Mutating a minibinder against a DUF4248 domain-containing protein from Bacteroidaceae

The target was a DUF4248 domain-containing protein from Bacteroidaceae.

Target sequence: MKEEMEKDERFIIRTYEKAELAHLYNPNMPLVSAMRKLRAWIRRNRQLTDALTATGENKRDHSYTPRQVSLIVAVLGEP

Starting minibinder: SPKFFELPDLSEFTYADLQLLHKALSERLAATGDPAERRELRRQIRQVQRAMRENRRQQRARRQQQ

The predicted pose of the binder on its target:
Amino acid sequence: MKEEMEKDERFIIRTYEKAELAHLYNPNMPLVSAMRKLRAWIRRNRQLTDALTATGENKRDHSYTPRQVSLIVAVLGEP
Amino acid sequence: SPKFFELPDLSEFTYADLQLLHKALSERLAATGDPAERRELRRQIRQVQRAMRENRRQQRARRQQQ
């Protein structure tokens, strides 16, 4: 019934605002702190940092693309 | 309970992105003992491996067109 195939939605891979994703990872802190933590977690993984830079994170983007979100959640785990 | 995510269409990923996905998912597989999580991670790794083979095939085809 509910145990085998729960109606739980998978984490949806889509465009997320950077603040939005940071909030999902750390919902119990101020947004500025949550964003700083997410950036620090990403920065600790050189391969992830390089991949996000190569895919255009470094511009005026306030969001992560679905590709970038996939890379982040694969490395860090789902929020 | 663990959450899962569905991999998006991988045809737009670079080979380097696919290598990172493969490494990240493999490390998670090695770290978990949960059978449902292991089964899902193996499925995702197979998807990434197929995409890596397809990416290399497309790279070869492009070089041959020059």

All structures and binding outcomes here are computer predictions, and none was measured.

The first variant carried D17E and ranked worse than the starting design. In the binder's first helix, D17 formed a salt bridge with target R67 and rested against target L71. Glutamate kept the bridge and lay along R67 but left L71, while binder K23 picked up target Q47. The charge was unchanged, so the longer side chain may have fitted less well in this setting. The starting design remained the current lead.

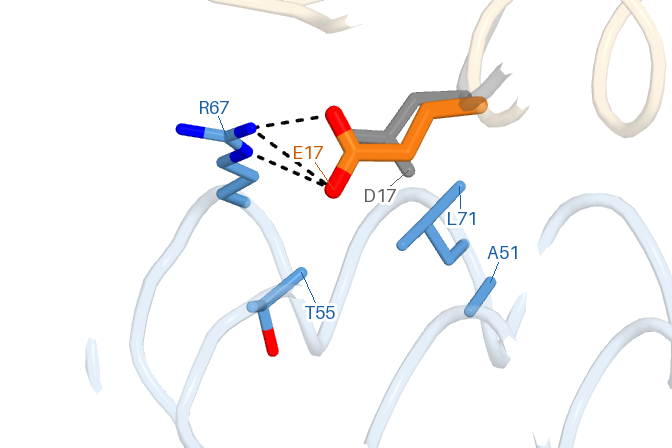
D17E near target R67 and L71, with the old side chain in gray, the new one in orange and target residues in blue. Dashes in these pictures mark polar contacts in a single prediction; the discussion ignores those that don't recur across predictions.

A24F with E40R scored far below the current lead. The small A24, in the first helix, sat against target A74 and V75. Phenylalanine reached target Q47 and L71 as well, but binder L20 lost target L48 and L71, and binder F5 lost target A74. Position 40, in the second helix, had no steady contact before or after. The ring probably displaced its neighbours, though the two mutations were not separated.

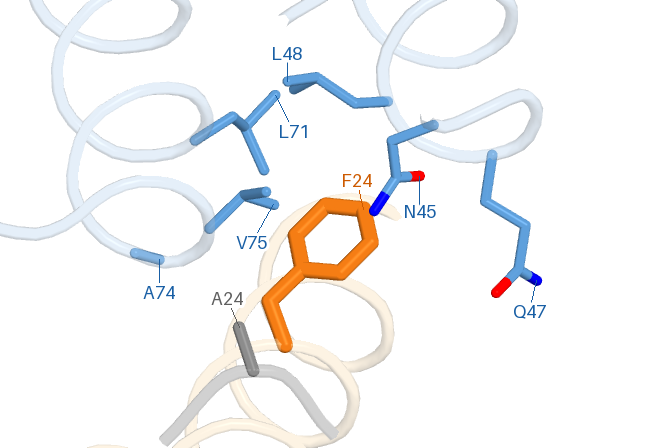
A24F among target Q47, L71, A74 and V75.

F13W was expected to be a much weaker binder. F13, in the loop before the first helix, lay against target R67 and S70. With tryptophan there, the binder could not be placed reliably on the target, which suggests that the double ring was too bulky for the site.

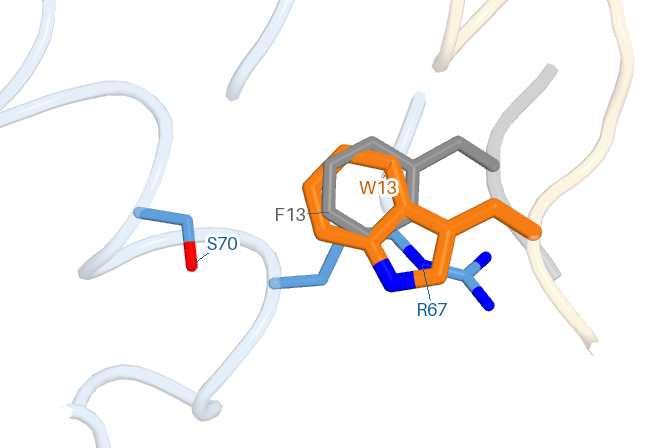
F13W beside target R67 and S70.

A variant combining L20V, L25Y and R28S ranked far worse. All three positions were in the first helix. L20 had nestled among target Q47, L48, L71 and V75, and L25 had grazed target A74. R28 had hydrogen bonded to the backbone of target V73 and formed a salt bridge with target E78. No dependable complex emerged. Shortening L20 and R28 plausibly removed both hydrophobic and polar support, but no single mutation could be blamed.

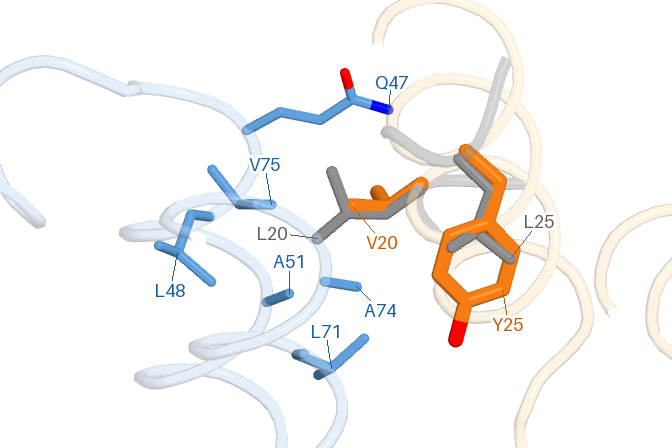
L20V and L25Y laid onto the earlier design's pose, near target Q47, L48, L71, A74 and V75.

F13Y scored above the current lead and replaced it. Tyrosine kept the ring against target R67 and turned the simple contact with target S70 into a hydrogen bond. Taken with the tryptophan result, this suggested room for a single ring, with a hydroxyl rewarded because a polar partner lay within reach.

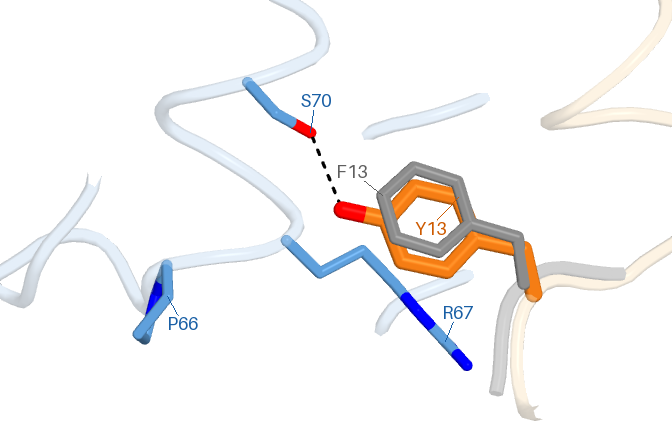
F13Y with target P66, R67 and S70.

A36V left the ranking about the same and was not kept. A36, in the second helix, had no steady contact with the target, and valine only brushed target E6, probably too lightly to matter.

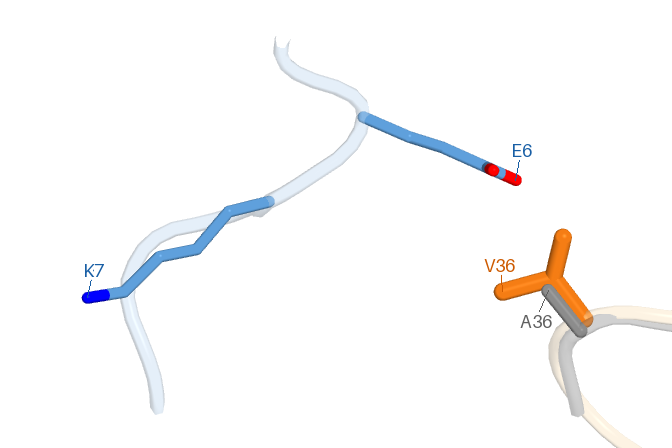
A36V near target E6 and K7.

With F4Y, the variant scored about level with the current lead, which stayed in place. This residue in the binder's N-terminal loop made a backbone-to-backbone hydrogen bond with target F11, and either ring allowed it. Elsewhere, target R10 lost a salt bridge with binder E40, but also an unfavorable approach by the positively charged binder R43. Since position 4 bound through its main chain, the extra hydroxyl apparently had little to add.

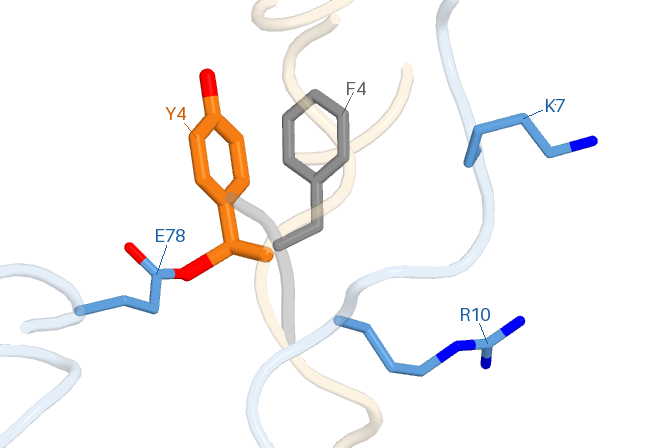
F4Y with target K7, R10 and E78.

F5M together with E6Q ranked better and became the current lead. In the N-terminal loop, F5 had filled a largely hydrophobic patch of target F11, I13, V73 and A74, and also touched target E78. Methionine covered the same patch and met E78 through a backbone hydrogen bond, a bond also seen in the starting design. E6 had leaned on target R10, whereas Q6 only skimmed target R10, F11 and I13. Binder L25 settled onto target A74, and binder P8 left target S70. A flexible methionine may have followed the patch better than a rigid ring, but the gain belonged to the pair.

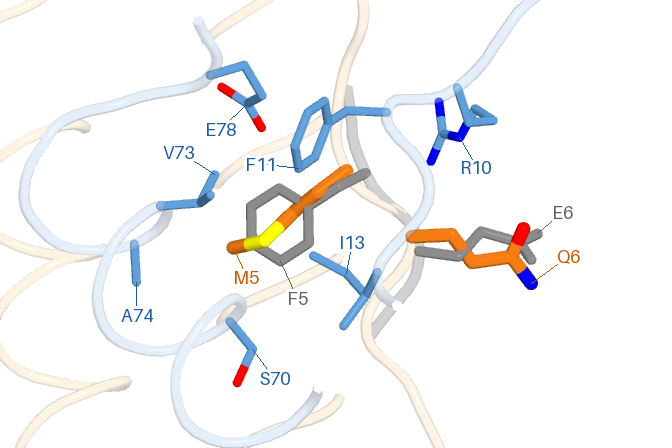
F5M and E6Q with target R10, F11, I13, V73, A74 and E78.

M5F plus D17E scored far below the current lead. The restored phenylalanine still touched target F11, I13 and V73, but lacked methionine's contact with target A74 and its backbone bond to target E78. Binder L25 also came away from A74, although binder K3 gained target E78 and binder P8 regained target S70. E17 kept both the salt bridge to target R67 and the contact with target L71. This fitted a preference for methionine at position 5, but D17E had already done worse alone and may have shared the blame.

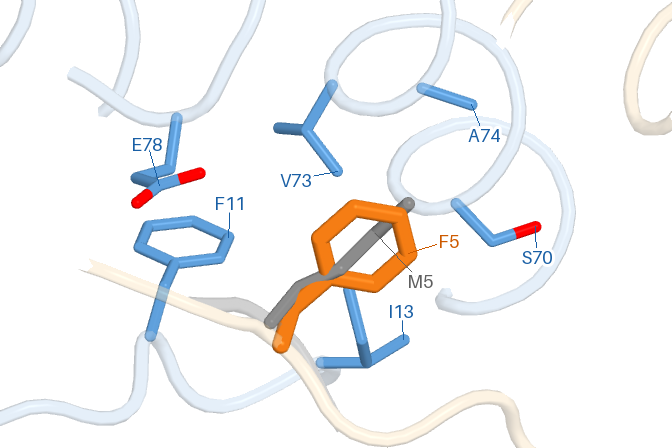
M5F against target F11, I13, V73, A74 and E78.

The combination of E12D, L21W and L25Q was predicted to bind much more weakly. Loop residue E12 had made a backbone hydrogen bond to target R67, while L21 and L25 in the first helix had rested on target L71 and A74, respectively. The variant had no convincing binding position. A bulky tryptophan and a polar glutamine could each have disturbed the helix's hydrophobic face, though their effects could not be told apart from that of E12D.

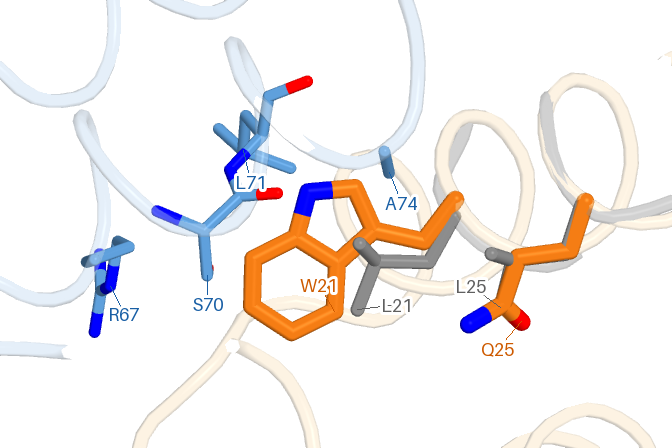
L21W and L25Q laid onto the earlier design's pose, by target R67, S70, L71 and A74.

Pairing L20M with L25V also ranked far worse. In the current lead, L20 lay against target Q47, L48 and L71, and L25 against target A74. Both replacements were hydrophobic, yet the complex could no longer be modelled with confidence. Shape may therefore have mattered at one or both sites. Valine is also shorter than leucine and less comfortable in a helix.

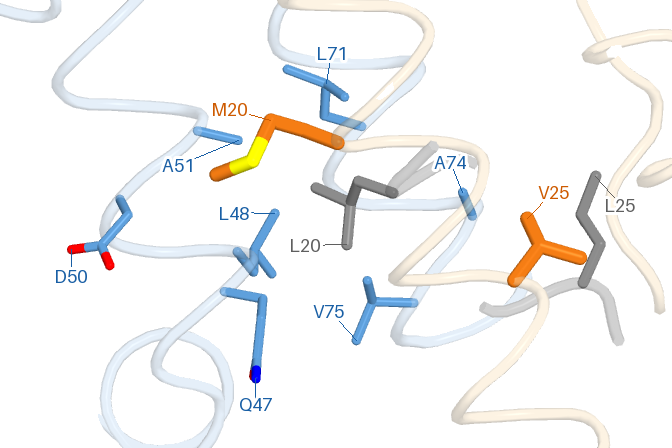
L20M and L25V near target Q47, L48, L71, A74 and V75.

A24M alone scored far below the current lead. Alanine had fitted closely against target A74 and V75, and with methionine no reliable complex was found. Along with the earlier A24F variant, this suggested that the helix ran too near the target here to accept a large side chain, even a flexible one.

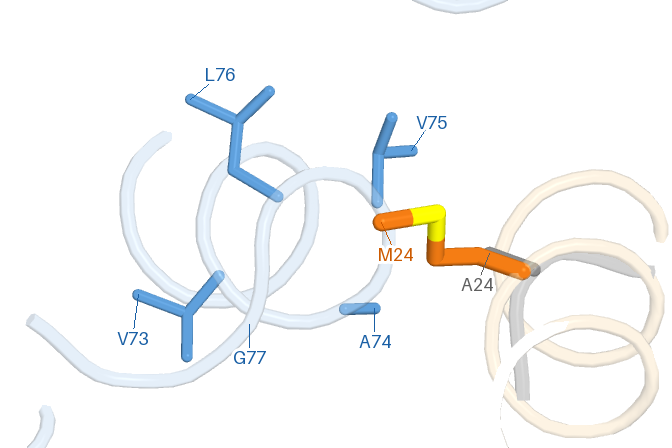
A24M laid onto the earlier design's pose, beside target V73, A74 and V75.

E12D, D17E and E40A together were expected to give a stronger binder, and this variant became the current lead. D12 kept the backbone hydrogen bond to target R67 and added a salt bridge to it. E17 held the same contacts as D17, bridging to R67 and touching target L71. A40 gave up E40's salt bridge with target R10, but binder Q6 now lay against R10 and hydrogen bonded to it, and binder R43 no longer crowded it with a like charge. Binder R28 also gained a hydrogen bond to the backbone of target A74.

Better charge pairing around the two target arginines was a plausible explanation, but no mutation could be credited alone. D17E and E12D had both appeared in lower-ranked variants, so their value may depend on what accompanies them.

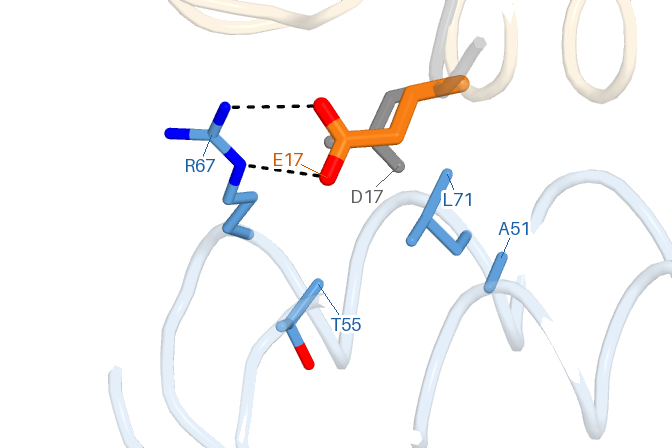
D17E with target A51, T55, R67 and L71.

K3R made no real difference to the ranking and was not carried forward. In the N-terminal loop, K3 lay across target E9, R10 and F11 and formed a salt bridge with E9. Arginine touched the same residues without the bridge, so that probably exposed ion pair seemed to contribute little.

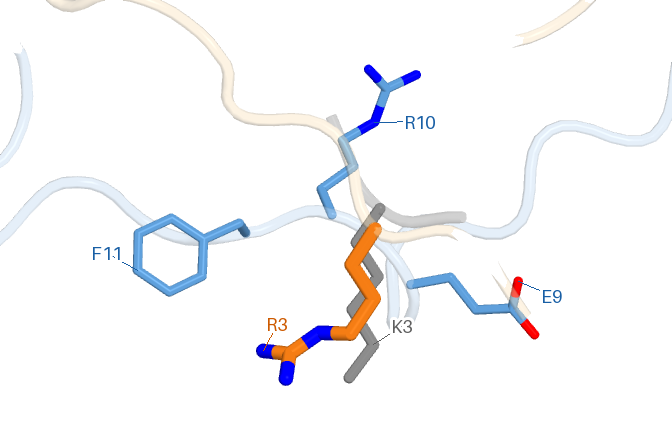
K3R alongside target E9, R10 and F11.

R28V ranked far worse than the current lead. From the first helix, R28 hydrogen bonded to the backbone of target V73 and A74 at the end of a target helix, lay against target G77 and paired with target E78. Valine had neither the reach nor the polar groups for this, and the binder's placement became uncertain.

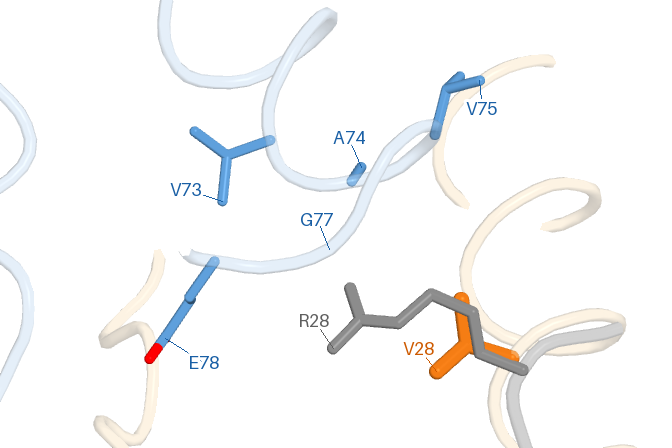
R28V near target V73, A74, G77 and E78.

R28Q was predicted to be a much weaker binder too. Glutamine retained the hydrogen bond to the backbone of target A74, but lost arginine's links to target V73, G77 and E78. The N-terminal loop also loosened, with binder K3 leaving target E9 and F11, and binder M5 leaving F11. A shorter, neutral hydrogen bond donor apparently could not do the whole job.

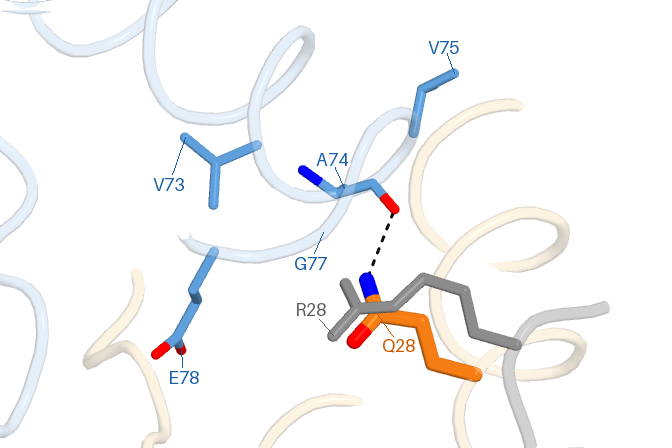
R28Q with target V73, A74, G77 and E78.

R28E scored far below the current lead, and no trustworthy complex was obtained. Glutamate could not donate arginine's hydrogen bonds, and it would have put a negative charge near target E78 and the backbone carbonyls of target V73 and A74. Since the neutral replacements also did badly, losing arginine's length and positive charge was probably enough, even without repulsion.

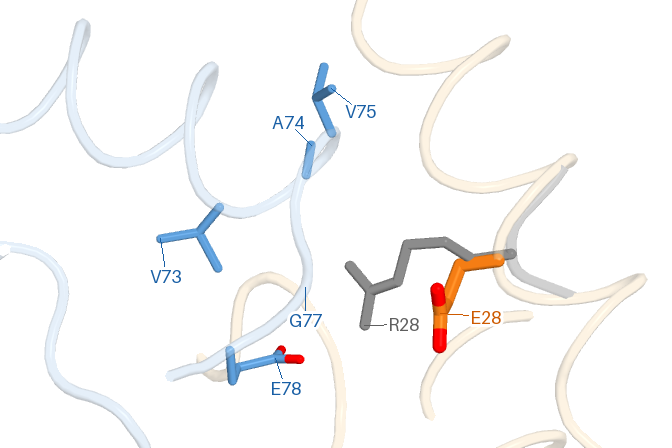
R28E laid onto the earlier design's pose, near target V73, A74, G77 and E78.

The best design overall carried F5M, E6Q, E12D, F13Y, D17E and E40A. It ranked far better than the starting design, and its interface was predicted with confidence.

Final sequence: SPKFMQLPDLSDYTYAELQLLHKALSERLAATGDPAERRALRRQIRQVQRAMRENRRQQRARRQQQ

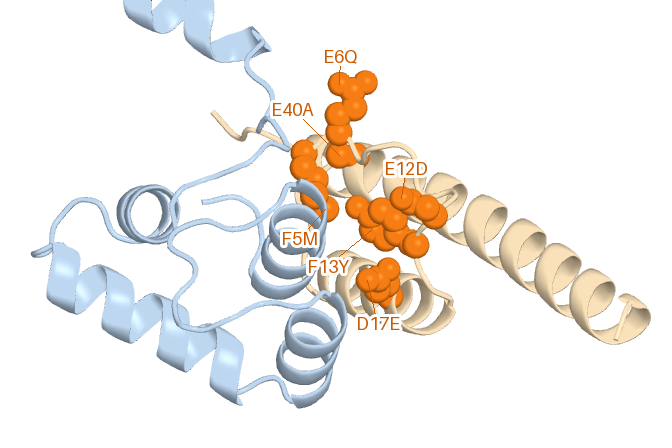
The whole final complex, with the target in pale blue, the binder in pale orange and side chains that differ from the start as orange spheres.

For this target, the predictions favored a binder that gripped with its N-terminal loop and first helix. The clearest preferences were arginine at binder position 28, reaching target E78 and the V73 and A74 backbone, a small alanine at 24 against target A74 and V75, and tyrosine at 13 to lie on target R67 and hydrogen bond to target S70. Leucines at 20, 21 and 25 covered the surface around target L48, L71, A74 and V75, although they were only ever replaced in combinations.

Also favored, as parts of combined changes, were methionine at 5 on the target's F11, I13, V73 and A74 patch, glutamine at 6 beside target R10, acidic residues at 12 and 17 around target R67, and alanine at 40. Positions 3, 4 and 36 tolerated the conservative swaps tried. The predictions argued against bulk at 24, tryptophan at 13, disturbing the leucine face, and shorter, neutral or acidic replacements for the binder's R28.